# A nanobody against a DUF6504 domain-containing protein

The target was a DUF6504 domain-containing protein from candidate-phyla bacteria.

Target sequence: MDKKEKFVSESITPVTGTFDTGAMARGEPGLPAQFVWRETKYSVTKILDKWKESSPCKSGGKEKYVRKHWYKIETKSGEIMNIYFERKSLPRGQRKIRWWLYSIIEE

Starting nanobody, numbered sequentially along the chain: QVQLVESGGGSVQAGGSLRLSCAASGSISVVLIMGWYRQAPGKQRELVAAIGLGGITAYADFVKGRFTISRDNAKNTVYLQMNSLKPEDTAVYYCKALIEIRGPEIEFYEYWGQGTQVTVSS

Here is the predicted structure of the unmutated complex.
């Protein structure tokens, strides 16, 4: 049983109203239950794994901040996907929120 | 292009009440979630309360029962009614909003306010 990872590295668009507001309230990304990739809507049925990727602080201190929040998910149509959330810093401490499809696990 | 304006902070005796307000203005299509975070000196910023689209709320364990969050969707404004205040509630309180902006593409942004001081005396 060989699984192959197909790398994608493309943005996805969360469907408005499907965010996990409880997680957002706790300061987490709030994984959307639905998103669009290449004009196709996908529904998340399971979170198989999640982890955080941290980076050193630019100030040169020992502090770290979470750069990416990773989720391995299963979709309603059966795809296994690795997706992640990131914040892109903007002026005045504002952040653009981006979700990315990193890869799809195929059989 | 989006601004969060906080008000209602100040000093109060233990057992007292304050009401915080945060209004979001600018080019906004949808305010998905708004909330309050606080940071005391030497501590990490922590959630106090948040409210999402449709009125779903979340509260940190330490403030549940004493504080009430509400929102006025027509004004893109969130309120935090803070009752039975304790000296431990002394902190800078920050408003945070997650905003959807609709243009050629749908984009999502996170904004923070500048913070308002709450001081609770013994």
């Amino acid at each position: 049983m060989d699984k192959k990872e197909k790398f994608v590295s493309e943005s996805i668009t969360p469907v408005t109203g499907t965010f996990d507001t409880g997680a957002m309230a706790r300061g987490e990304p709030g994984l959307p239950a639905q998103f669009v990739w290449r004009e196709t809507k996908y529904s998340v049925t399971k979170i198989l794994d999640k982890w955080k990727e941290s980076s050193p602080c630019k100030s040169g201190g020992k502090e770290k901040y979470v750069r990416k929040h990773w989720y391995k998910i299963e979709t309603k149509s059966g795809e296994i996907m690795n997706i992640y959330f990131e914040r892109k810093s903007l002026p005045r401490g504002q952040r653009k929120i981006r979700w990315w499809l990193y890869s799809i696990i195929e059989e | 292009q989006v601004q969060l304006v906080e008000s209602g902070g100040g000093s109060v005796q233990a057992g007292g009440s304050l009401r915080l307000s945060c209004a979001a203005s600018g080019s906004i299509s949808v305010v998905l979630i708004m909330g309050w975070y606080r940071q005391a000196p030497g501590k990490q910023r922590e959630l106090v309360a948040a409210i999402g689209l449709g009125g779903i709320t979340a509260y940190a364990d330490f403030v549940k029962g004493r504080f009430t969050i509400s929102r006025d969707n027509a004004k893109n404004t969130v309120y935090l009614q803070m009752n039975s205040l304790k000296p431990e509630d002394t902190a800078v309180y920050y408003c945070k909003a997650l905003i959807e902006i609709r243009g050629p593409e749908i984009e999502f942004y996170e904004y923070w306010g500048q913070g308002t001081q709450v001081t609770v005396s013994s």

All structures and rankings here were computed predictions, with no binding measurements behind them.

## The rim of CDR2 and the CDR3 strand

Trial 1 swapped the binder's Ile56 to Val, in CDR2, and ranked about the same as the starting sequence, which remained the working design. Both side chains only grazed Thr21 on the target's helix, so removing one carbon probably gave up little.

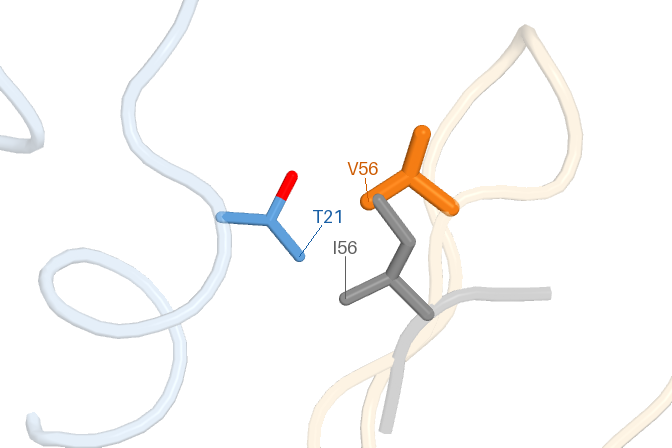
Ile56 to Val beside target Thr21, with the old side chain in gray, the new one in orange and the target's residues in blue. Here and below, any dashes link polar atoms that lie close in one sampled model; a bond that most other predictions lack is treated as absent in the text.

In trial 2, Tyr109 to Glu in CDR3 ranked worse and was dropped. The tyrosine had lain against Leu90 and Lys96 in the target's strands, whereas glutamate formed a hydrogen bond to target Gln94. The binder shifted, gaining contacts with target Thr21 and Arg98 but losing packing on Phe19 and Ala25. A flexible, charged side chain was apparently a poor substitute for a flat ring.

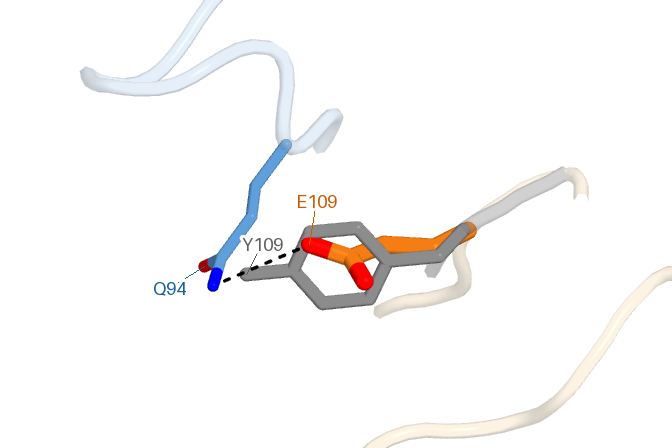
Tyr109 to Glu near target Gln94, with the old binder laid onto the new pose.

Trial 3, Glu107 to Met in CDR3, also ranked worse. Methionine still packed against target Lys96 but, being neutral, could not keep the glutamate's salt bridge. That suggested the charge was the valuable part of this contact.

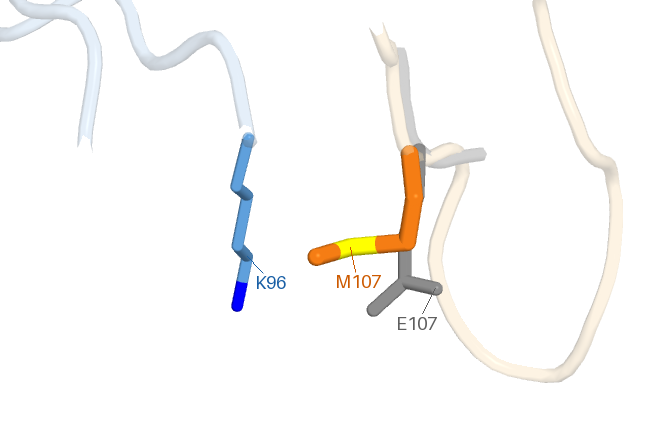
Glu107 to Met next to target Lys96.

Swapping Glu107 to Asp in trial 4 left the ranking essentially level. The shorter acid preserved both the packing and the salt bridge with target Lys96, supporting the idea that charge mattered more than length. The working design kept glutamate.

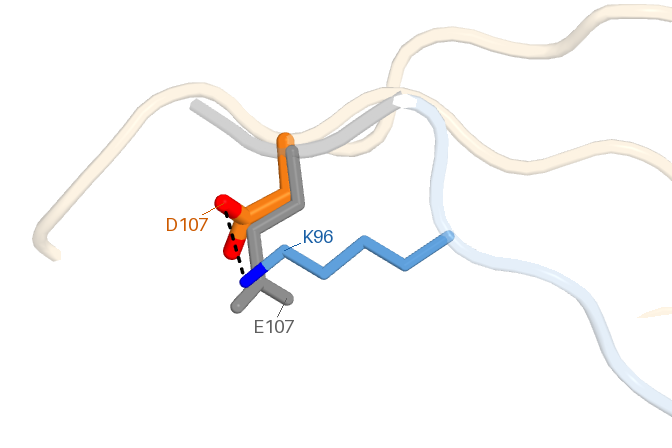
Glu107 to Asp next to target Lys96.

## The target's helix and its neighbors

Trial 5 swapped Leu32 to Pro in CDR1 and ranked much as before. Proline took over the leucine's packing on Phe19, in a target loop, and the binder's Ile33 and Leu98 also reached that ring. The added contacts brought no clear benefit, and leucine stayed.

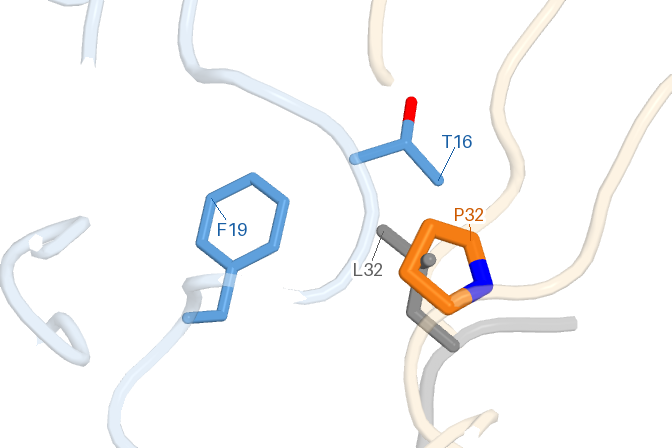
Leu32 to Pro with target Thr16 and Phe19.

Trial 6 combined Ile33 to Ala, Phe108 to Tyr, Tyr109 to Asp and Glu110 to Gln, and ranked far worse. No reliable pose emerged, so only the old contacts could guide an explanation. In CDR1, Ile33 had covered target Met24 and Ala25. In CDR3, Phe108 had packed on target Pro14, Phe19 and Ile97, Tyr109 had lain on Leu90 and Lys96, and Glu110 had formed a salt bridge with Arg87. Removing nonpolar surface and a charge pair together may have been too much, but no single swap could be blamed.

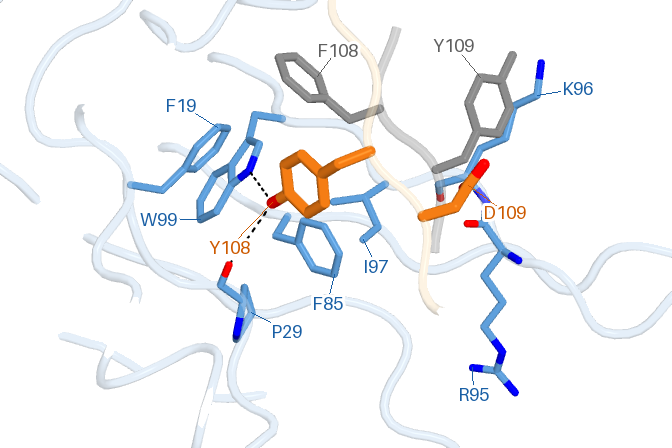
Phe108 to Tyr and Tyr109 to Asp, with target residues including Phe19, Arg95, Lys96 and Ile97.

With Ile56 to Met, trial 7 ranked no differently to speak of and was not kept. The longer side chain turned a glancing touch on target Thr21 into real packing. Since isoleucine, valine and methionine fared alike, this position seemed to contribute little.

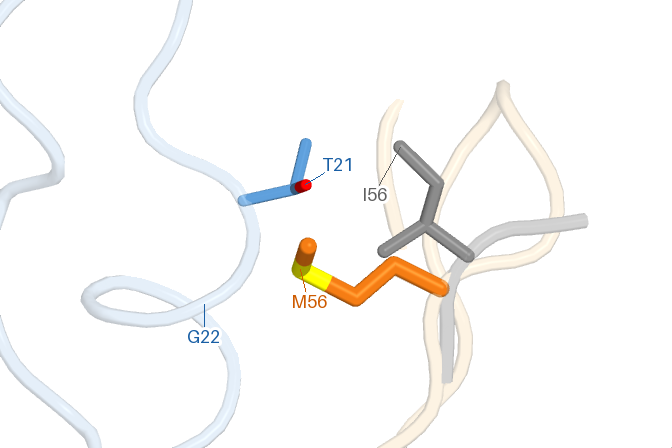
Ile56 to Met beside target Thr21 and Gly22.

Trial 8 swapped Ala58 to His in CDR2 and ranked better, becoming the working design. Alanine had touched only target Ala25, while histidine reached Arg26 as well. The larger ring probably helped by covering more of the target around the end of its helix.

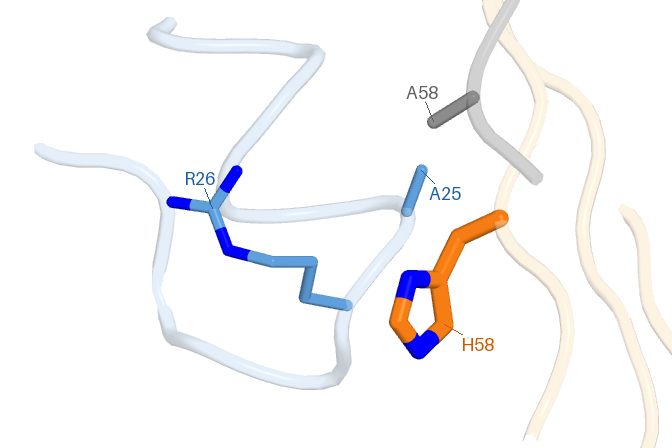
Ala58 to His with target Ala25 and Arg26.

Leu32 to Ile, in trial 9, ranked better again and was carried forward. Isoleucine, which branches closer to the backbone, kept the contact with target Phe19 and added Met24. Nearby, the binder's Ile33 gained packing on target Thr21, and its framework residue Tyr37 formed a hydrogen bond to the backbone of target Ala25. Binder Leu47 moved from target Arg26 to Ala25, while binder Ala50 lost Ala25 and His58 lost Arg26. The benefit may have come from this wider resettling against the helix.

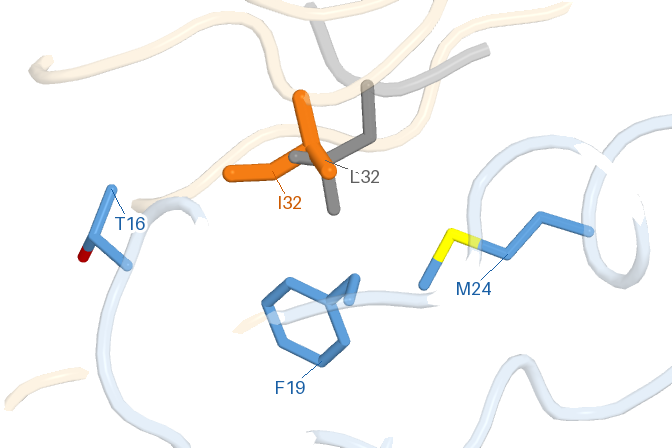
Leu32 to Ile with target Thr16, Phe19 and Met24.

## Around target Phe19, Lys96 and Ile97

Trial 10, Tyr109 to His, ranked on a par with the working design, which kept its tyrosine. Histidine lost the contact with target Leu90 but still lay against Lys96. Set beside the glutamate of trial 2, this suggested that a ring on the lysine mattered more than reaching the leucine.

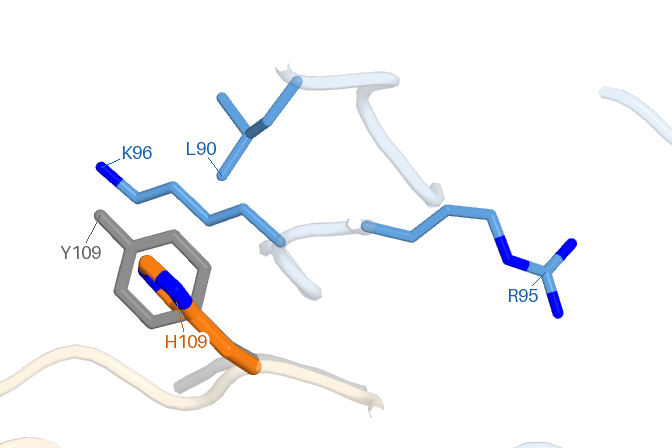
Tyr109 to His with target Leu90, Arg95 and Lys96.

In trial 11, Ile32 to Asn made no real difference to the ranking and was not adopted. Asparagine packed on target Phe19 but not Met24. The binder's Val30 and Ile33 lost contacts with target Thr16 and Ala25 respectively, while its Ala50 regained Ala25 and its His58 formed a hydrogen bond to the backbone of target Gly22. Position 32 thus tolerated a small polar residue, and the Met24 contact alone was unlikely to explain the gain in trial 9.

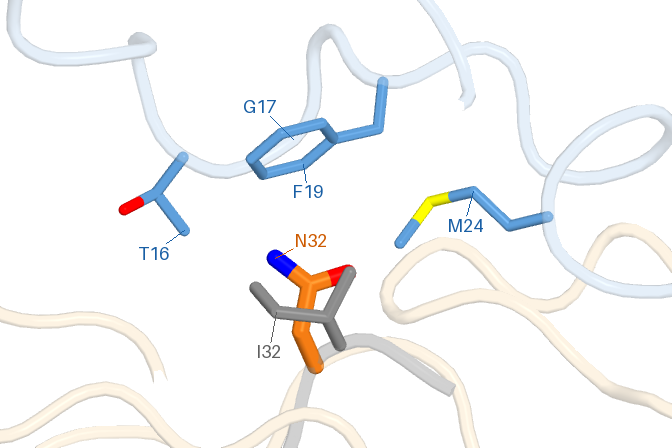
Ile32 to Asn with target Thr16, Gly17, Phe19 and Met24.

Trial 12 brought together Gly52 to Ala and Leu53 to Phe in CDR2 with Leu98 to Phe and Glu107 to Arg in CDR3, and it ranked worse. Ala52 packed on target Thr21, and Phe98 extended from target Met24 to Phe19 and Ile97. However, Phe53 lost the leucine's contact with target Thr16, and binder His58 lost the hydrogen bond and packing it had by then with target Thr21. Arg107 replaced the salt bridge to target Lys96 with a like charge. That reversal was a plausible cause, given trial 3, though it was not tested alone.

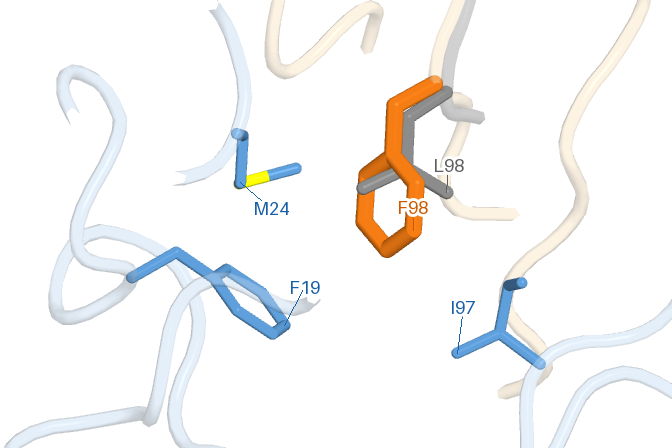
Leu98 to Phe with target Phe19, Met24 and Ile97.

Phe108 to Tyr, made on its own in trial 13, ranked about the same. The ring still packed on target Pro14, Phe19 and Ile97, and the main-chain hydrogen bond with Ile97 persisted. The new hydroxyl bonded to the backbone of Pro14 without evident gain, perhaps because it had to give up water to do so. Phenylalanine stayed, but this swap now looked an unlikely sole cause of the result in trial 6.

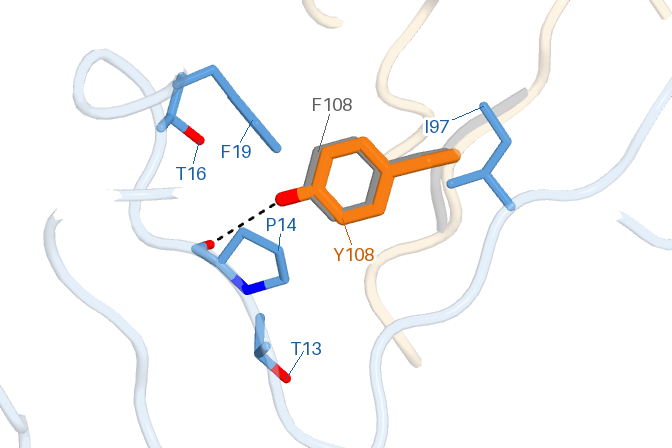
Phe108 to Tyr with target Thr13, Pro14, Thr16, Phe19 and Ile97.

Trial 14 made four swaps, Ile32 to Asp, Ile33 to Ala, Ile101 to Leu and Phe108 to Trp, and ranked worse. Asp32 kept target Phe19 and bonded to the backbone of Gly17, but lost Met24. Ala33 only brushed the helix where isoleucine had covered target Thr21, Met24 and Ala25. Trp108 held target Phe19 and Ile97 but lost Pro14, and CDR3 position 101 made no lasting contact with either side chain. The hydrogen bonds from binder Tyr37 to target Ala25 and from binder Glu100 to target Thr16 also disappeared. Thinner nonpolar packing may have outweighed the new contacts, although the swaps could not be separated.

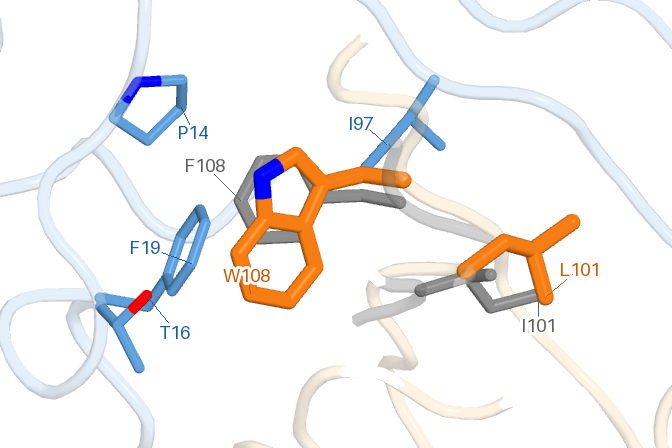
Phe108 to Trp and Ile101 to Leu, with target Pro14, Thr16, Phe19 and Ile97.

Trial 15 combined Leu53 to Ile, Gly54 to Tyr, Leu98 to Val and Ile106 to Val, and ranked better, so all four entered the working design. In CDR2, Ile53 loosened the contact with target Thr16, while Tyr54 laid a ring on target Gly17, which glycine had not steadily touched. In CDR3, Val98 packed on target Ile97 instead of Met24, and Val106 kept the contact with target Thr13. The binder's own Lys96 gained a hydrogen bond to the backbone of target Met24 and no longer sat close to the like charge of target Arg87. Both the new ring contact and the eased repulsion could have helped, but the credit belonged to the set.

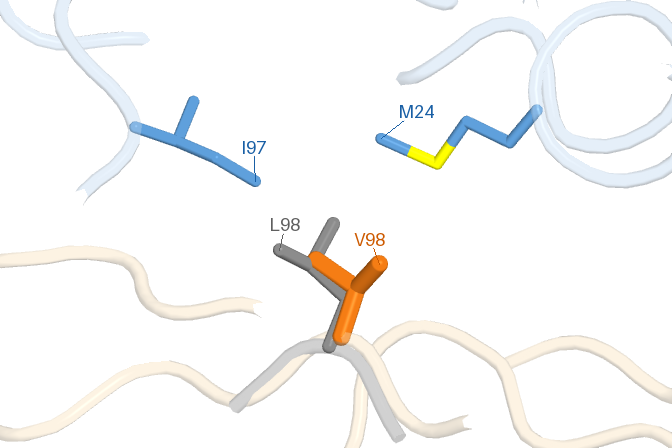
Leu98 to Val with target Met24 and Ile97.

## The target's strand and the Thr16–Phe19 loop

In trial 16, Tyr54 to Lys, Lys96 to Glu, Glu107 to Pro and Tyr109 to Ile together ranked worse. Lys54 scarcely reached target Gly17, and the binder's Glu96 lost the lysine's hydrogen bond to target Met24. Pro107 gave up the salt bridge and Ile109 retained only target Leu90, leaving target Lys96 with neither its acid nor its ring. Binder Tyr37 and His58 also lost their hydrogen bonds to the helix. Any of these losses could have contributed, and those at target Lys96 echoed trials 2 and 3.

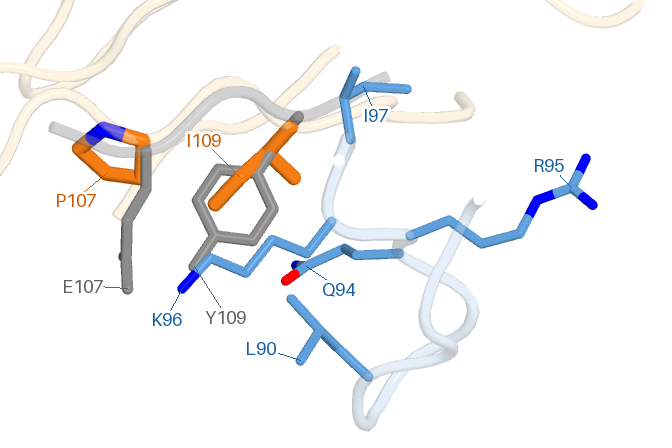
Tyr109 to Ile and Glu107 to Pro, with target Leu90, Gln94, Arg95, Lys96 and Ile97.

Trial 17 swapped Tyr111 to Lys in CDR3 and ranked level with the working design, which kept tyrosine. Lysine still packed on target Gln94, but exchanged the hydrogen bond to that residue for one to the backbone of target Arg92. Binder Tyr109 gained a contact with Gln94, and binder Val98 lost its contact with target Ile97. Position 111 apparently accepted either way of meeting this polar edge.

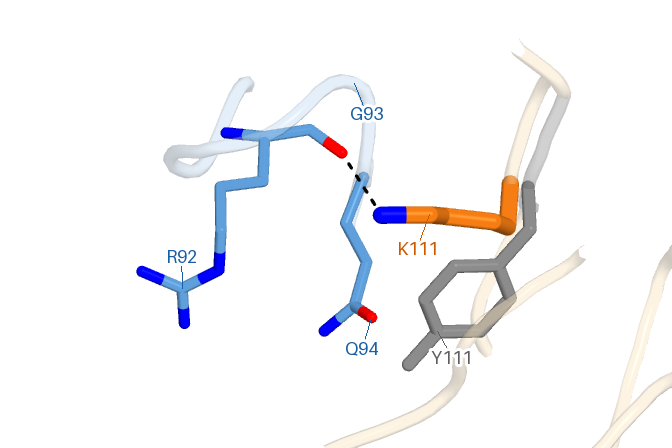
Tyr111 to Lys with target Arg92, Gly93 and Gln94.

Ile32 to Tyr, in trial 18, ranked far worse and was discarded. Tyrosine touched target Phe19 but not Met24, a loss that asparagine had shown to be tolerable. In addition, binder Val30 lost target Thr16, binder Tyr54 lost target Gly17, and binder His58 lost its hydrogen bond to target Thr21. The bulky ring probably did not fit where smaller residues had, and so disturbed its neighbors.

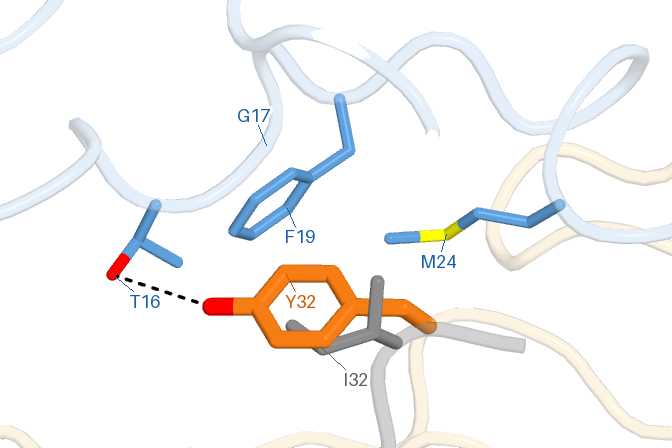
Ile32 to Tyr with target Thr16, Gly17, Phe19 and Met24.

## What the target wants from a binder

The best design overall came from trial 15. It carried Leu32 to Ile, Leu53 to Ile, Gly54 to Tyr, Ala58 to His, Leu98 to Val and Ile106 to Val. It ranked far better than the start, and its interface was predicted with confidence.

Final nanobody: QVQLVESGGGSVQAGGSLRLSCAASGSISVVIIMGWYRQAPGKQRELVAAIGIYGITHYADFVKGRFTISRDNAKNTVYLQMNSLKPEDTAVYYCKAVIEIRGPEVEFYEYWGQGTQVTVSS

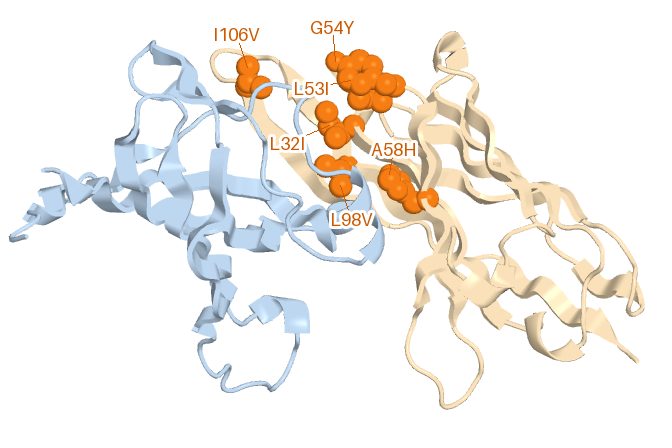
The whole final complex, with the target in pale blue, the binder in pale orange and the side chains that differ from the start as orange spheres.

Along the target's strand, the predictions favored a CDR3 whose backbone paired with target Arg95 and Ile97 through binder positions 110 and 108. They favored Phe or Tyr at 108 against target Pro14, Phe19 and Ile97. Target Lys96 was best served by an acid at binder position 107, Glu or Asp, and a ring at 109, Tyr or His. Binder Glu110 paired with target Arg87, though it was never swapped alone.

At the target's helix and the loop before it, the predictions favored a compact residue at binder position 32, with Ile and Asn ranking alike, and His over Ala at 58. Binder Ile33 covered target Thr21, Met24 and Ala25, and both designs that shortened it ranked worse, though each had other swaps. Tyr54 and Val98 in the binder were supported only as part of a group, while positions 56 and 111 tolerated the swaps tried.

The changes to avoid, by these predictions, were a bulky ring at binder position 32, loss of the negative charge at 107, and an acid in place of the ring at 109.